The target is an SgcJ/EcaC family oxidoreductase from Flavobacteriaceae, or possibly one domain of it.

Target sequence: MKAKQFSLLISSFFLIFLNAGSTASFNKSGKNDFNNNKILEMKNEKMIHNVFKTYVDLWNKHDMPGWGKLFTADTDFITWSGVRFKSNRENIDNHQKAHEILKEQGQNMTYKLTLYDIGYIGNDVALVHAGWEWSDFKTDKGNENRTGILTMLMIKEHESWLIRATQNTRTDKIPK

The binder is a nanobody (VHH) of 112 residues, starting as: EVQLVESGGGLVQAGGSLRLSCVASGITIEDDILAWYRQPPGNERDWVATIYNTRIEYADSVKGRFTVSRDNAKNTLYLQMNSLEPEDTATYYCWDVDYDIWGQGTLVTVSS

Modelled complex:
């Protein structure tokens, strides 16, 4: 597809040098500095950080329908015990059921995520590793601290980064 | 009102140093993508540096001489400029990429 409409991308923001508290005029010089690749990389990194910030917030609020909006419709989620959800509908429904139990138990909602790294594969795909901690988790044998690693494949759709695949590996205990 | 205000520009001899400040009001910049740009007289605005979280990137022409830092308690972005050259003469602007706002600029003139 050899497009004659190539240049629409990366519009020069010269929107401008907008020196009014609001800009009135648009600089049409066409200089491309505004589309610096480093700024674009940082915008993508920030978007991905915000996905995980929202992930944690909604997890701790037991809002699994809202949490599910962070995933693609065809997302693939493998739990730390090897159970696989093959769609976002399964992902939401099963996490909702789990969170209903967490509510009944009065669980300590101290879940935290730390983003370890983002590896871009082309412009629209990212491999992400994040560590999670869940402190003071209530069990029938007393409280414990749980940890794990999320490996996530993320894709960019319509200016949003969404989670396409997840592997959750628990690290504080190794199941027998 | 959301505003970025640069300061610290002035006249300096080649080899000298200046520190520019960009104070934000009406927003908190701690989690924002922030950048320094400069516009040499008669030329277009050029990228200098960008910061997000702990990641900082510099233009090749300033790498090793300029340092970006942020003081979140003062809601202020800094540009430390060392080993200044006449080619660094420009109006320097800070930009909050997330809110898409620019300061009014501060002039740096480096004399030989």
């Amino acid at each position: 597809m050899k497009a004659k409409q190539f240049s629409l991308l990366i519009s020069s923001f010269f929107l401008i040098f907008l020196n009014a508290g609001s800009t009135a005029s648009f600089n049409k010089s066409g200089k491309n500095d505004f589309n610096n690749n480093k700024i674009l990389e940082m915008k993508n990194e920030k978007m991905i950080h915000n996905v995980f910030k929202t992930y944690v917030d909604l997890w701790n609020k037991h809002d699994m329908p809202g949490w599910g909006k962070l995933f693609t419709a065809d997302t693939d989620f493998i739990t730390w015990s090897g159970v696989r959800f093959k769609s976002n509908r399964e992902n939401i429904d099963n996490h909702q059921k789990a969170h209903e139990i967490l509510k009944e138990q009065g669980q300590n909602m101290t879940y935290k995520l730390t983003l370890y790294d983002i590896g871009y594969i082309g412009n629209d795909v990212a491999l992400v590793h994040a560590g999670w901690e869940w402190s003071d988790f209530k069990t029938d044998k007393g409280n414990e601290n749980r940890t794990g690693i999320l490996t996530m494949l993320m894709i960019k759709e319509h200016e949003s980064w969404l989670i396409r695949a997840t592997q959750n590996t628990r690290t504080d205990k190794i199941p027998k | 009102e959301v505003q970025l205000v640069e300061s610290g520009g002035g006249l300096v001899q080649a080899g000298g140093s200046l520190r520019l400040s960009c104070v934000a009001s009406g927003i908190t910049i701690e989690d924002d993508i922030l950048a320094w740009y400069r516009q040499p007289p008669g030329n277009e605005r050029d990228w200098v540096a960008t910061i997000y979280n702990t990641r900082i990137e510099y233009a090749d022409s300033v790498k090793g001489r300029f340092t970006v830092s942020r003081d979140n308690a003062k809601n202020t972005l800094y540009l430390q400029m060392n080993s200044l050259e006449p080619e660094d003469t420009a109006t320097y602007y800070c930009w909050d990429v997330d809110y898409d706002i620019w300061g009014q600029g501060t002039l740096v003139t480096v004399s030989s």

The site is a helical stretch of the target where hydrophobic Ile39 and Met42 lie among Lys38, Glu41, Lys43, Glu45, Lys46 and His49, together with Phe34, Asn35 and Asn36 in the preceding loop. Numbering is sequential along each chain and follows no antibody scheme.

All structures and outcomes here are computed predictions, and none comes from an experiment. Each variant is made from, and compared with, the best design so far, called the parent. Edited positions always belong to the binder.

## Variant 1: D32L

Asp32, in CDR1, forms a salt bridge with the target's Lys46. Replacing it with leucine is predicted to be neutral, and the parent stays. Leu32 only grazes Lys46, and the binder's Asp98 stops lying against that lysine but keeps its salt bridge. That remaining charge pair may make Asp32 dispensable.

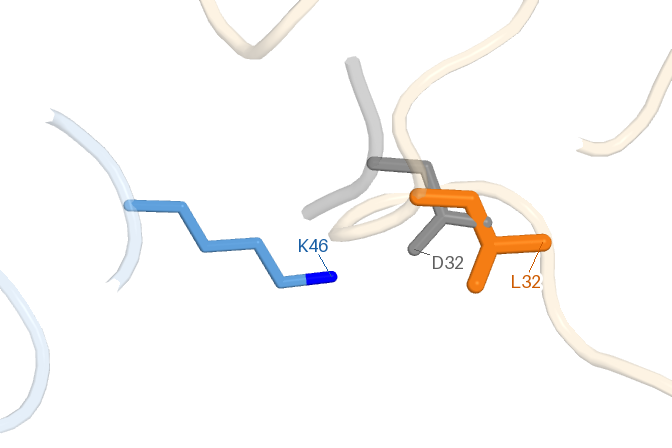
D32L beside target Lys46, with the old side chain gray, the new one orange and target residues blue. Throughout, dashed lines are the polar contacts of just the one model drawn; only those that persist from model to model count as bonds in the text.

## Variant 2: I33H

Ile33, also in CDR1, nestles against the target's Met42, Lys43 and Lys46. Histidine here is predicted to weaken binding. The variant cannot be placed reliably on the target. A flat, polar ring is probably a poor match for methionine and the hydrocarbon stems of two lysines.

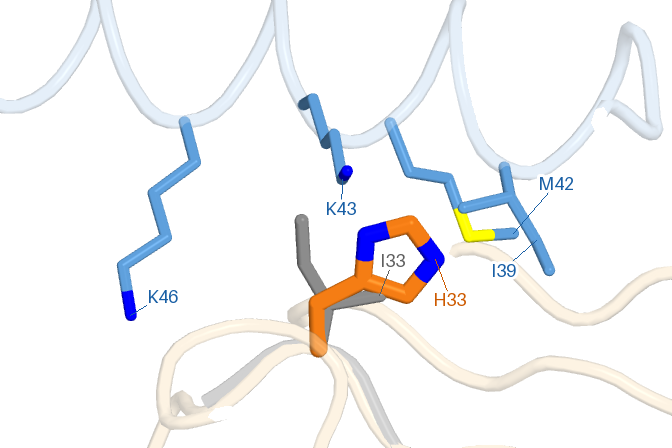
I33H laid onto the parent's pose, with target Ile39, Met42, Lys43 and Lys46.

## Variant 3: I33W + W95I

These edits swap the side chains of Ile33 and CDR3's Trp95, which touches the target's Ile39. The pair is disfavored by the calculation, and no dependable pose emerges. Tryptophan may crowd position 33, or isoleucine may leave a gap at 95; the effects cannot be separated.

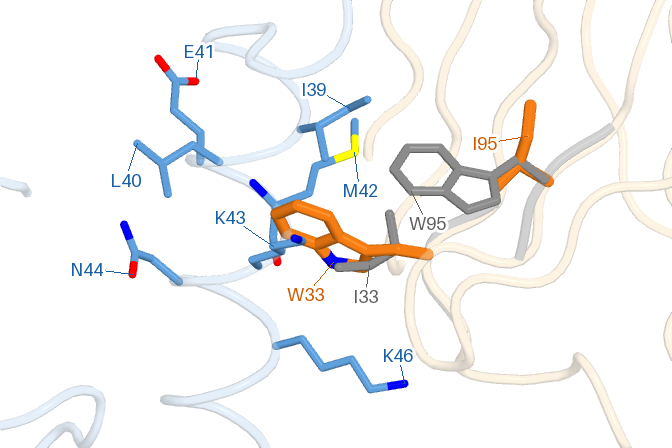
I33W + W95I laid onto the parent's pose, with target residues including Ile39, Met42, Lys43 and Lys46.

## Variant 4: Y52S + D98T

Tyr52 in CDR2 covers the target's Met42, Glu45, Lys46 and His49, while Asp98 in CDR3 lies against Lys46 and pairs with its charge. The variant is predicted to bind worse, and its placement is uncertain. It gives up both a broad aromatic surface and a salt bridge, and either loss could be responsible.

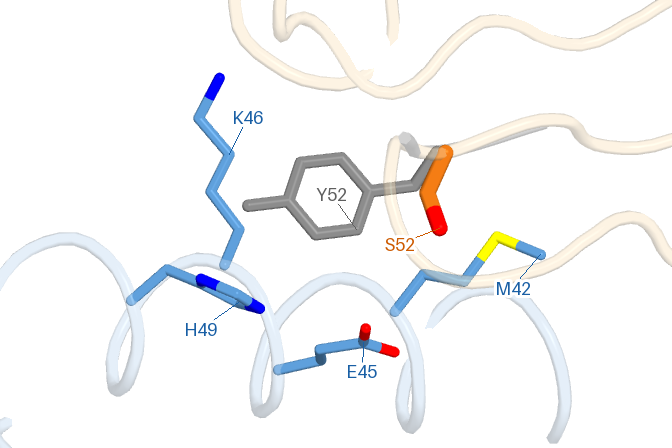
Y52S laid onto the parent's pose, with target Met42, Glu45, Lys46 and His49.

## Variant 5: I51L + R55G

In CDR2, Ile51 only brushes the target's Met42. Arg55 rests against Glu41 and Met42 and forms salt bridges with Glu41 and Glu45, although it sits near the like charge of Lys38. The edits are predicted to be deleterious and leave the pose unresolved. Losing arginine's charge pairs seems the likelier cause, but neither edit is tried alone.

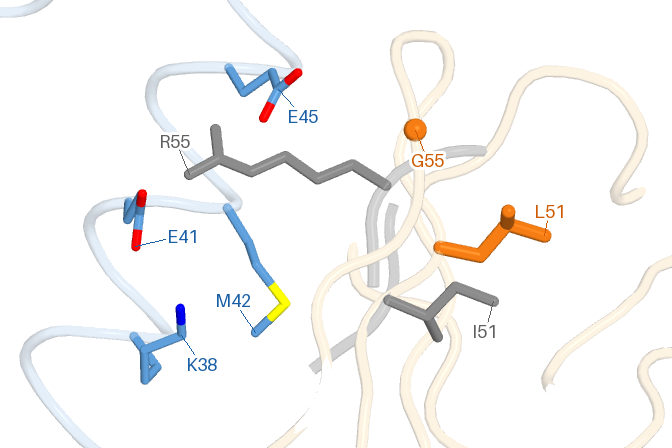
I51L + R55G, with target Lys38, Glu41, Met42 and Glu45.

## Variant 6: Y52K

Lysine replaces the Tyr52 ring that spans the target's Met42, Glu45, Lys46 and His49. This is predicted to diminish binding, with no trustworthy pose. Although lysine could in principle pair with Glu45, it would bring positive charge near Lys46 and probably cover the patch less well.

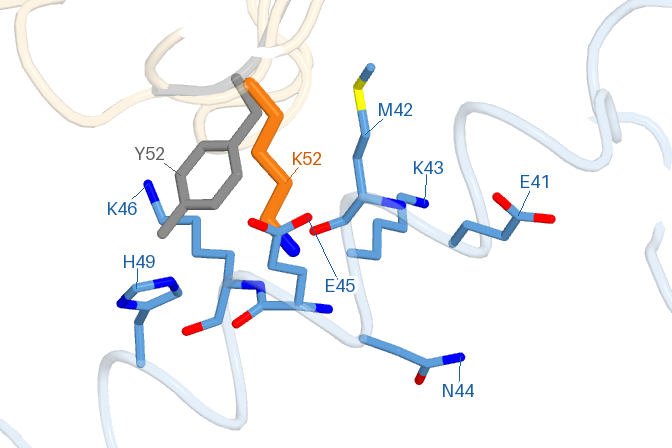
Y52K laid onto the parent's pose, with target residues including Met42, Glu45, Lys46 and His49.

## Variant 7: Y52W

Tryptophan takes the place of Tyr52 over the same patch. The edit is predicted to strengthen binding, and this variant becomes the parent.

Trp52 touches the same target residues, probably covering them more fully with its larger ring system. The pose also shifts. The binder's Asp46 gains a salt bridge with target Lys31, and its Arg55 escapes the like charge of Lys38, while Glu57 and Asp98 no longer press against target Lys38 and Lys46, respectively.

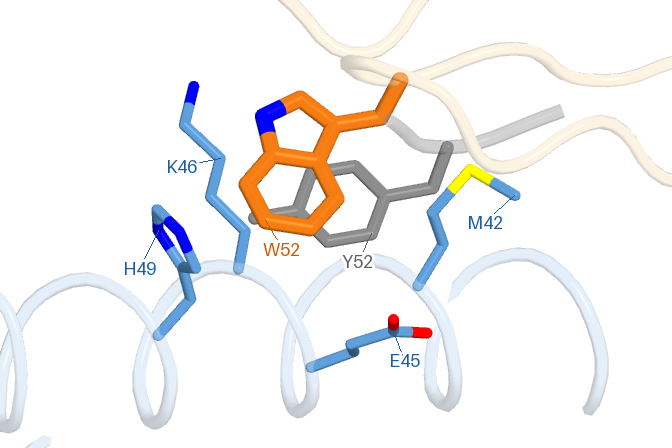
Y52W, with target Met42, Glu45, Lys46 and His49.

## Variant 8: W52F

Phenylalanine replaces Trp52 against the target's Met42, Glu45, Lys46 and His49. The variant is predicted to bind far worse, and no convincing complex is found. Aromatic character alone appears insufficient. Phenylalanine is smaller than tryptophan and lacks the polar group that both tryptophan and tyrosine offer this partly charged patch.

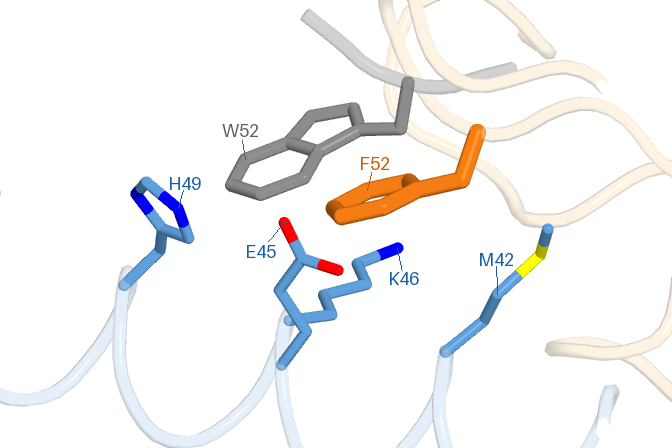
W52F, with target Met42, Glu45, Lys46 and His49.

## Variant 9: I33Q + N53Y

Ile33 sits against the target's Met42, Lys43 and Lys46, whereas Asn53 in CDR2 has no lasting contact. The calculation strongly disfavors the pair and settles on no clear pose. A polar residue at 33 may spoil hydrophobic contact, as suspected for histidine, though Tyr53 could also contribute.

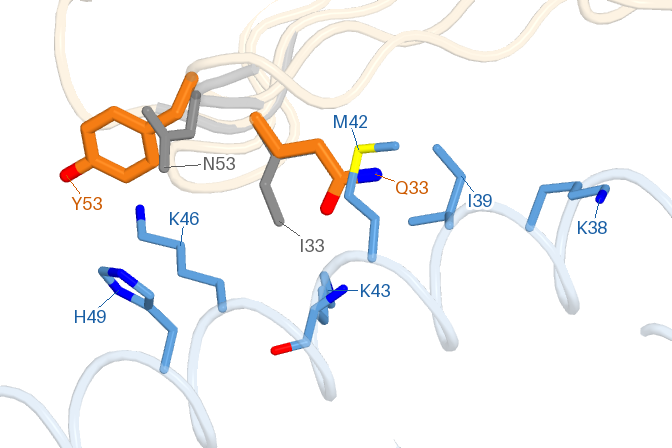
I33Q + N53Y laid onto the parent's pose, with target residues including Met42, Lys43, Lys46 and His49.

## Variant 10: T28D + I56T

Neither Thr28 in CDR1 nor Ile56 in CDR2 consistently touches the target. Together the edits are predicted to boost binding, and both are carried forward.

The new residues also stay clear of the target, but the pose moves. Framework Tyr37 now hydrogen-bonds to the backbone of target Phe34 and leans against Phe34 and Ile39. The binder's Asp46 loses target Lys31, and its Trp47 leaves Asn35. The benefit is presumably indirect, perhaps through the seating of Tyr37, and cannot be assigned to either edit.

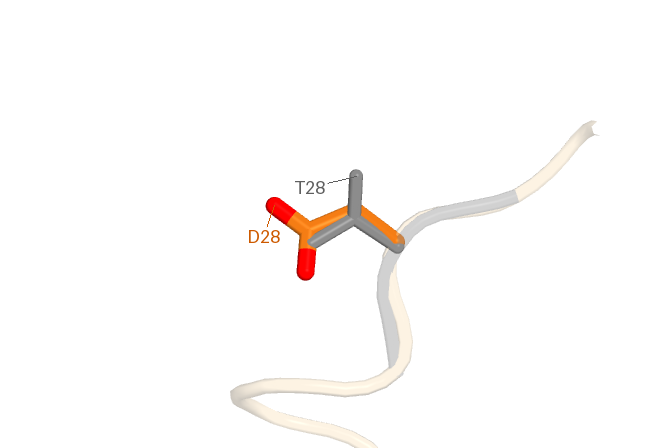
T28D, with the parent laid onto the new pose and no target residue close enough to be drawn.

## Variant 11: D32R + T50D

In the current parent, Asp32 makes only glancing contact with the target's Lys46, and Thr50 in CDR2 lies against Ile39 and Met42. The variant is predicted to be strongly deleterious, and its position on the target is unclear. Arg32 could repel Lys46, and Asp50 could bury a charge against hydrophobic side chains; either or both may matter.

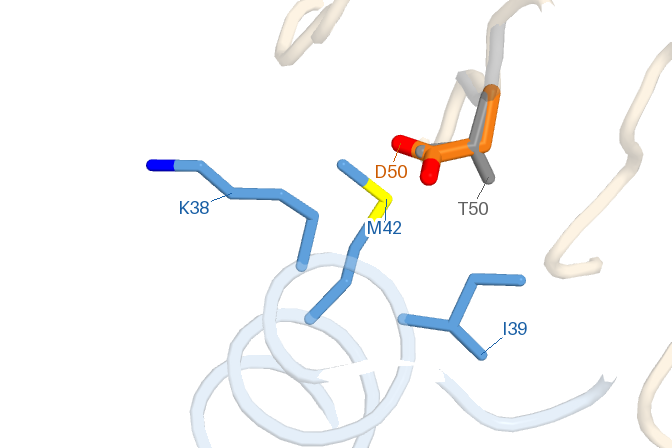
T50D laid onto the parent's pose, with target Lys38, Ile39 and Met42.

## Variant 12: D31I + V97I

Asp31 in CDR1 has a backbone hydrogen bond with the target's Lys46, and Val97 in CDR3 touches Ile39. The two isoleucines are predicted to weaken binding greatly.

Both contacts survive, but the pose shifts and the binder's Tyr37 loses its hold on target Phe34 and Ile39. Extra bulk at 97 might displace the binder, or the lost negative charge near Lys46 might matter.

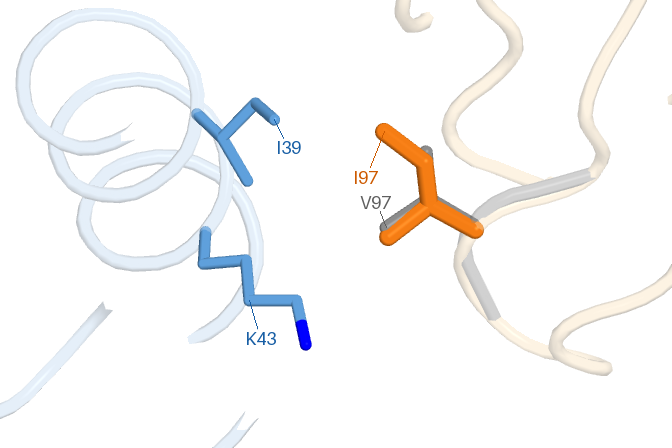
V97I, with the parent laid onto the new pose beside target Ile39 and Lys43.

## Variant 13: E30S + Y99N

Glu30 in CDR1 and Tyr99 in CDR3 have no persistent contact with the target. The pair is favored by the calculation, and the variant becomes the parent. Ser30 and Asn99 form no stable contacts either, and as the pose adjusts, the binder's Trp95 parts from target Ile39. The contacts do not explain this gain.

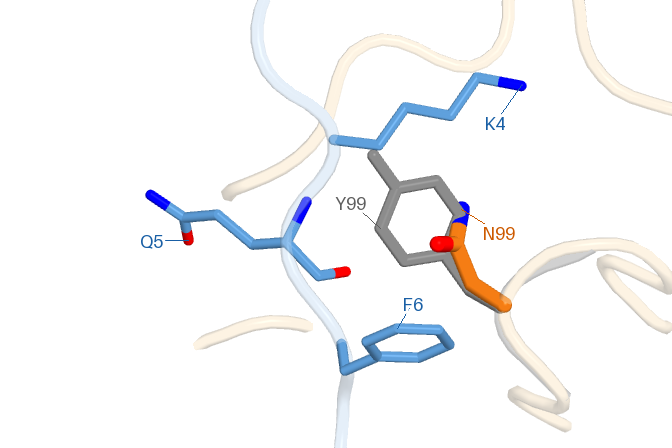
Y99N, with the parent laid onto the new pose near target Lys4, Gln5 and Phe6.

## Variant 14: G26S + D98E

Gly26 in CDR1 does not engage the target, while Asp98 forms a salt bridge with its Lys46. The edits are predicted to leave binding about the same, so neither is kept.

Ser26 stays out of contact, and the longer Glu98 keeps the salt bridge while also lying along Lys46. In the shifted pose, however, the binder's Arg55 loses its bridge to target Glu41 and its contact with Met42. These changes may cancel.

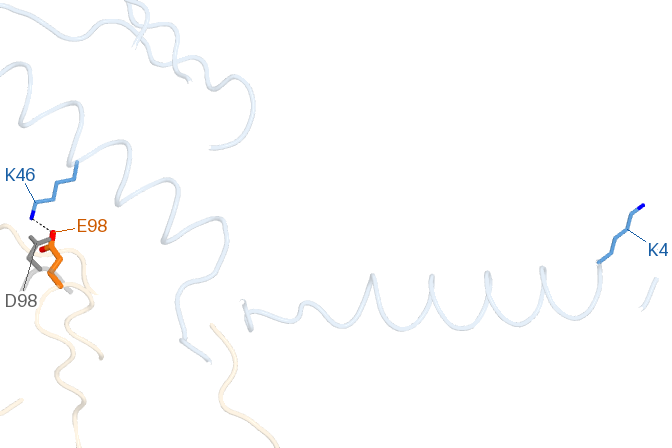
D98E, with target Lys4 and Lys46.

## Variant 15: G26L + T50M

Gly26 again starts out of contact, and Thr50 meets the target's Ile39 and Met42. This combination is predicted to diminish binding.

Leu26 finds no partner, while Met50 keeps threonine's contacts and also reaches target Lys38. The pose changes, restoring the binder's Asp46 bridge to Lys31 and its Trp47 contact with Asn35, but pulling its Tyr37 away from Phe34 and Ile39. Methionine may be too long for this spot, though an effect of Leu26 is not excluded.

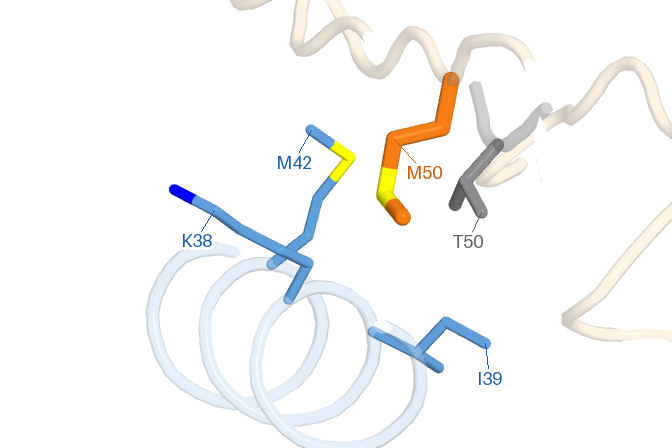
T50M, with target Lys38, Ile39 and Met42.

## The resulting design

The best design is variant 13, which carries T28D + E30S + Y52W + I56T + Y99N. It is predicted to bind far better than the start, with moderate confidence in the modelled interface.

Final sequence: EVQLVESGGGLVQAGGSLRLSCVASGIDISDDILAWYRQPPGNERDWVATIWNTRTEYADSVKGRFTVSRDNAKNTLYLQMNSLEPEDTATYYCWDVDNDIWGQGTLVTVSS

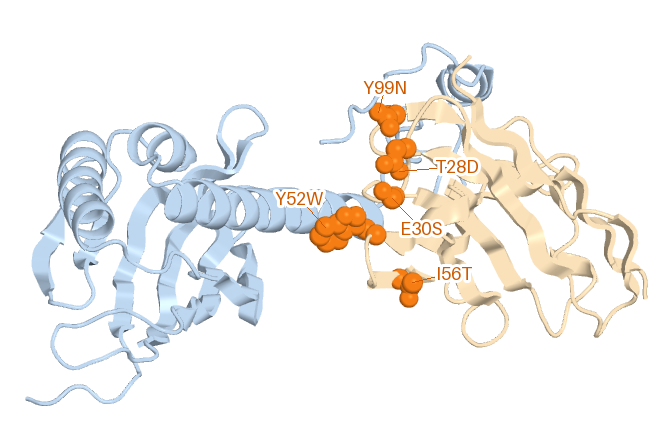
The final complex, with the target pale blue, the binder pale orange and side chains that differ from the start as orange spheres.

## What the target wants

The predictions favor hydrophobic cover for the target's Ile39 and Met42, with complementary charges around it. At binder position 52, tryptophan is the best residue tried for the patch from Met42 to His49. Isoleucine at 33 and a compact, uncharged threonine at 50 complete this core, although the evidence for 50 comes only from paired edits.

Around the core, the favored design pairs binder Arg55 with target Glu41 and Glu45, Glu57 with Lys38, and Asp98 with Lys46, which also has a backbone hydrogen bond with binder Asp31. Glutamate appears tolerable at 98, and the charge at 32 is dispensable in the starting design.

The target's loop is met largely by the framework. Binder Tyr37, Arg45 and Trp102, with CDR3's Trp95, gather around Phe34, and Trp47 lies against Asn36 and Lys38. Both later variants that dislodge Tyr37 are predicted to bind worse, suggesting that its contacts are worth preserving.

The predictions argue against lysine or phenylalanine at 52 and histidine at 33. More tentatively, they discourage other polar or bulky residues at 33, charge or extra length at 50, and removal of Arg55. Positions without direct contact still deserve attention, since edits there can shift the pose and improve predicted binding.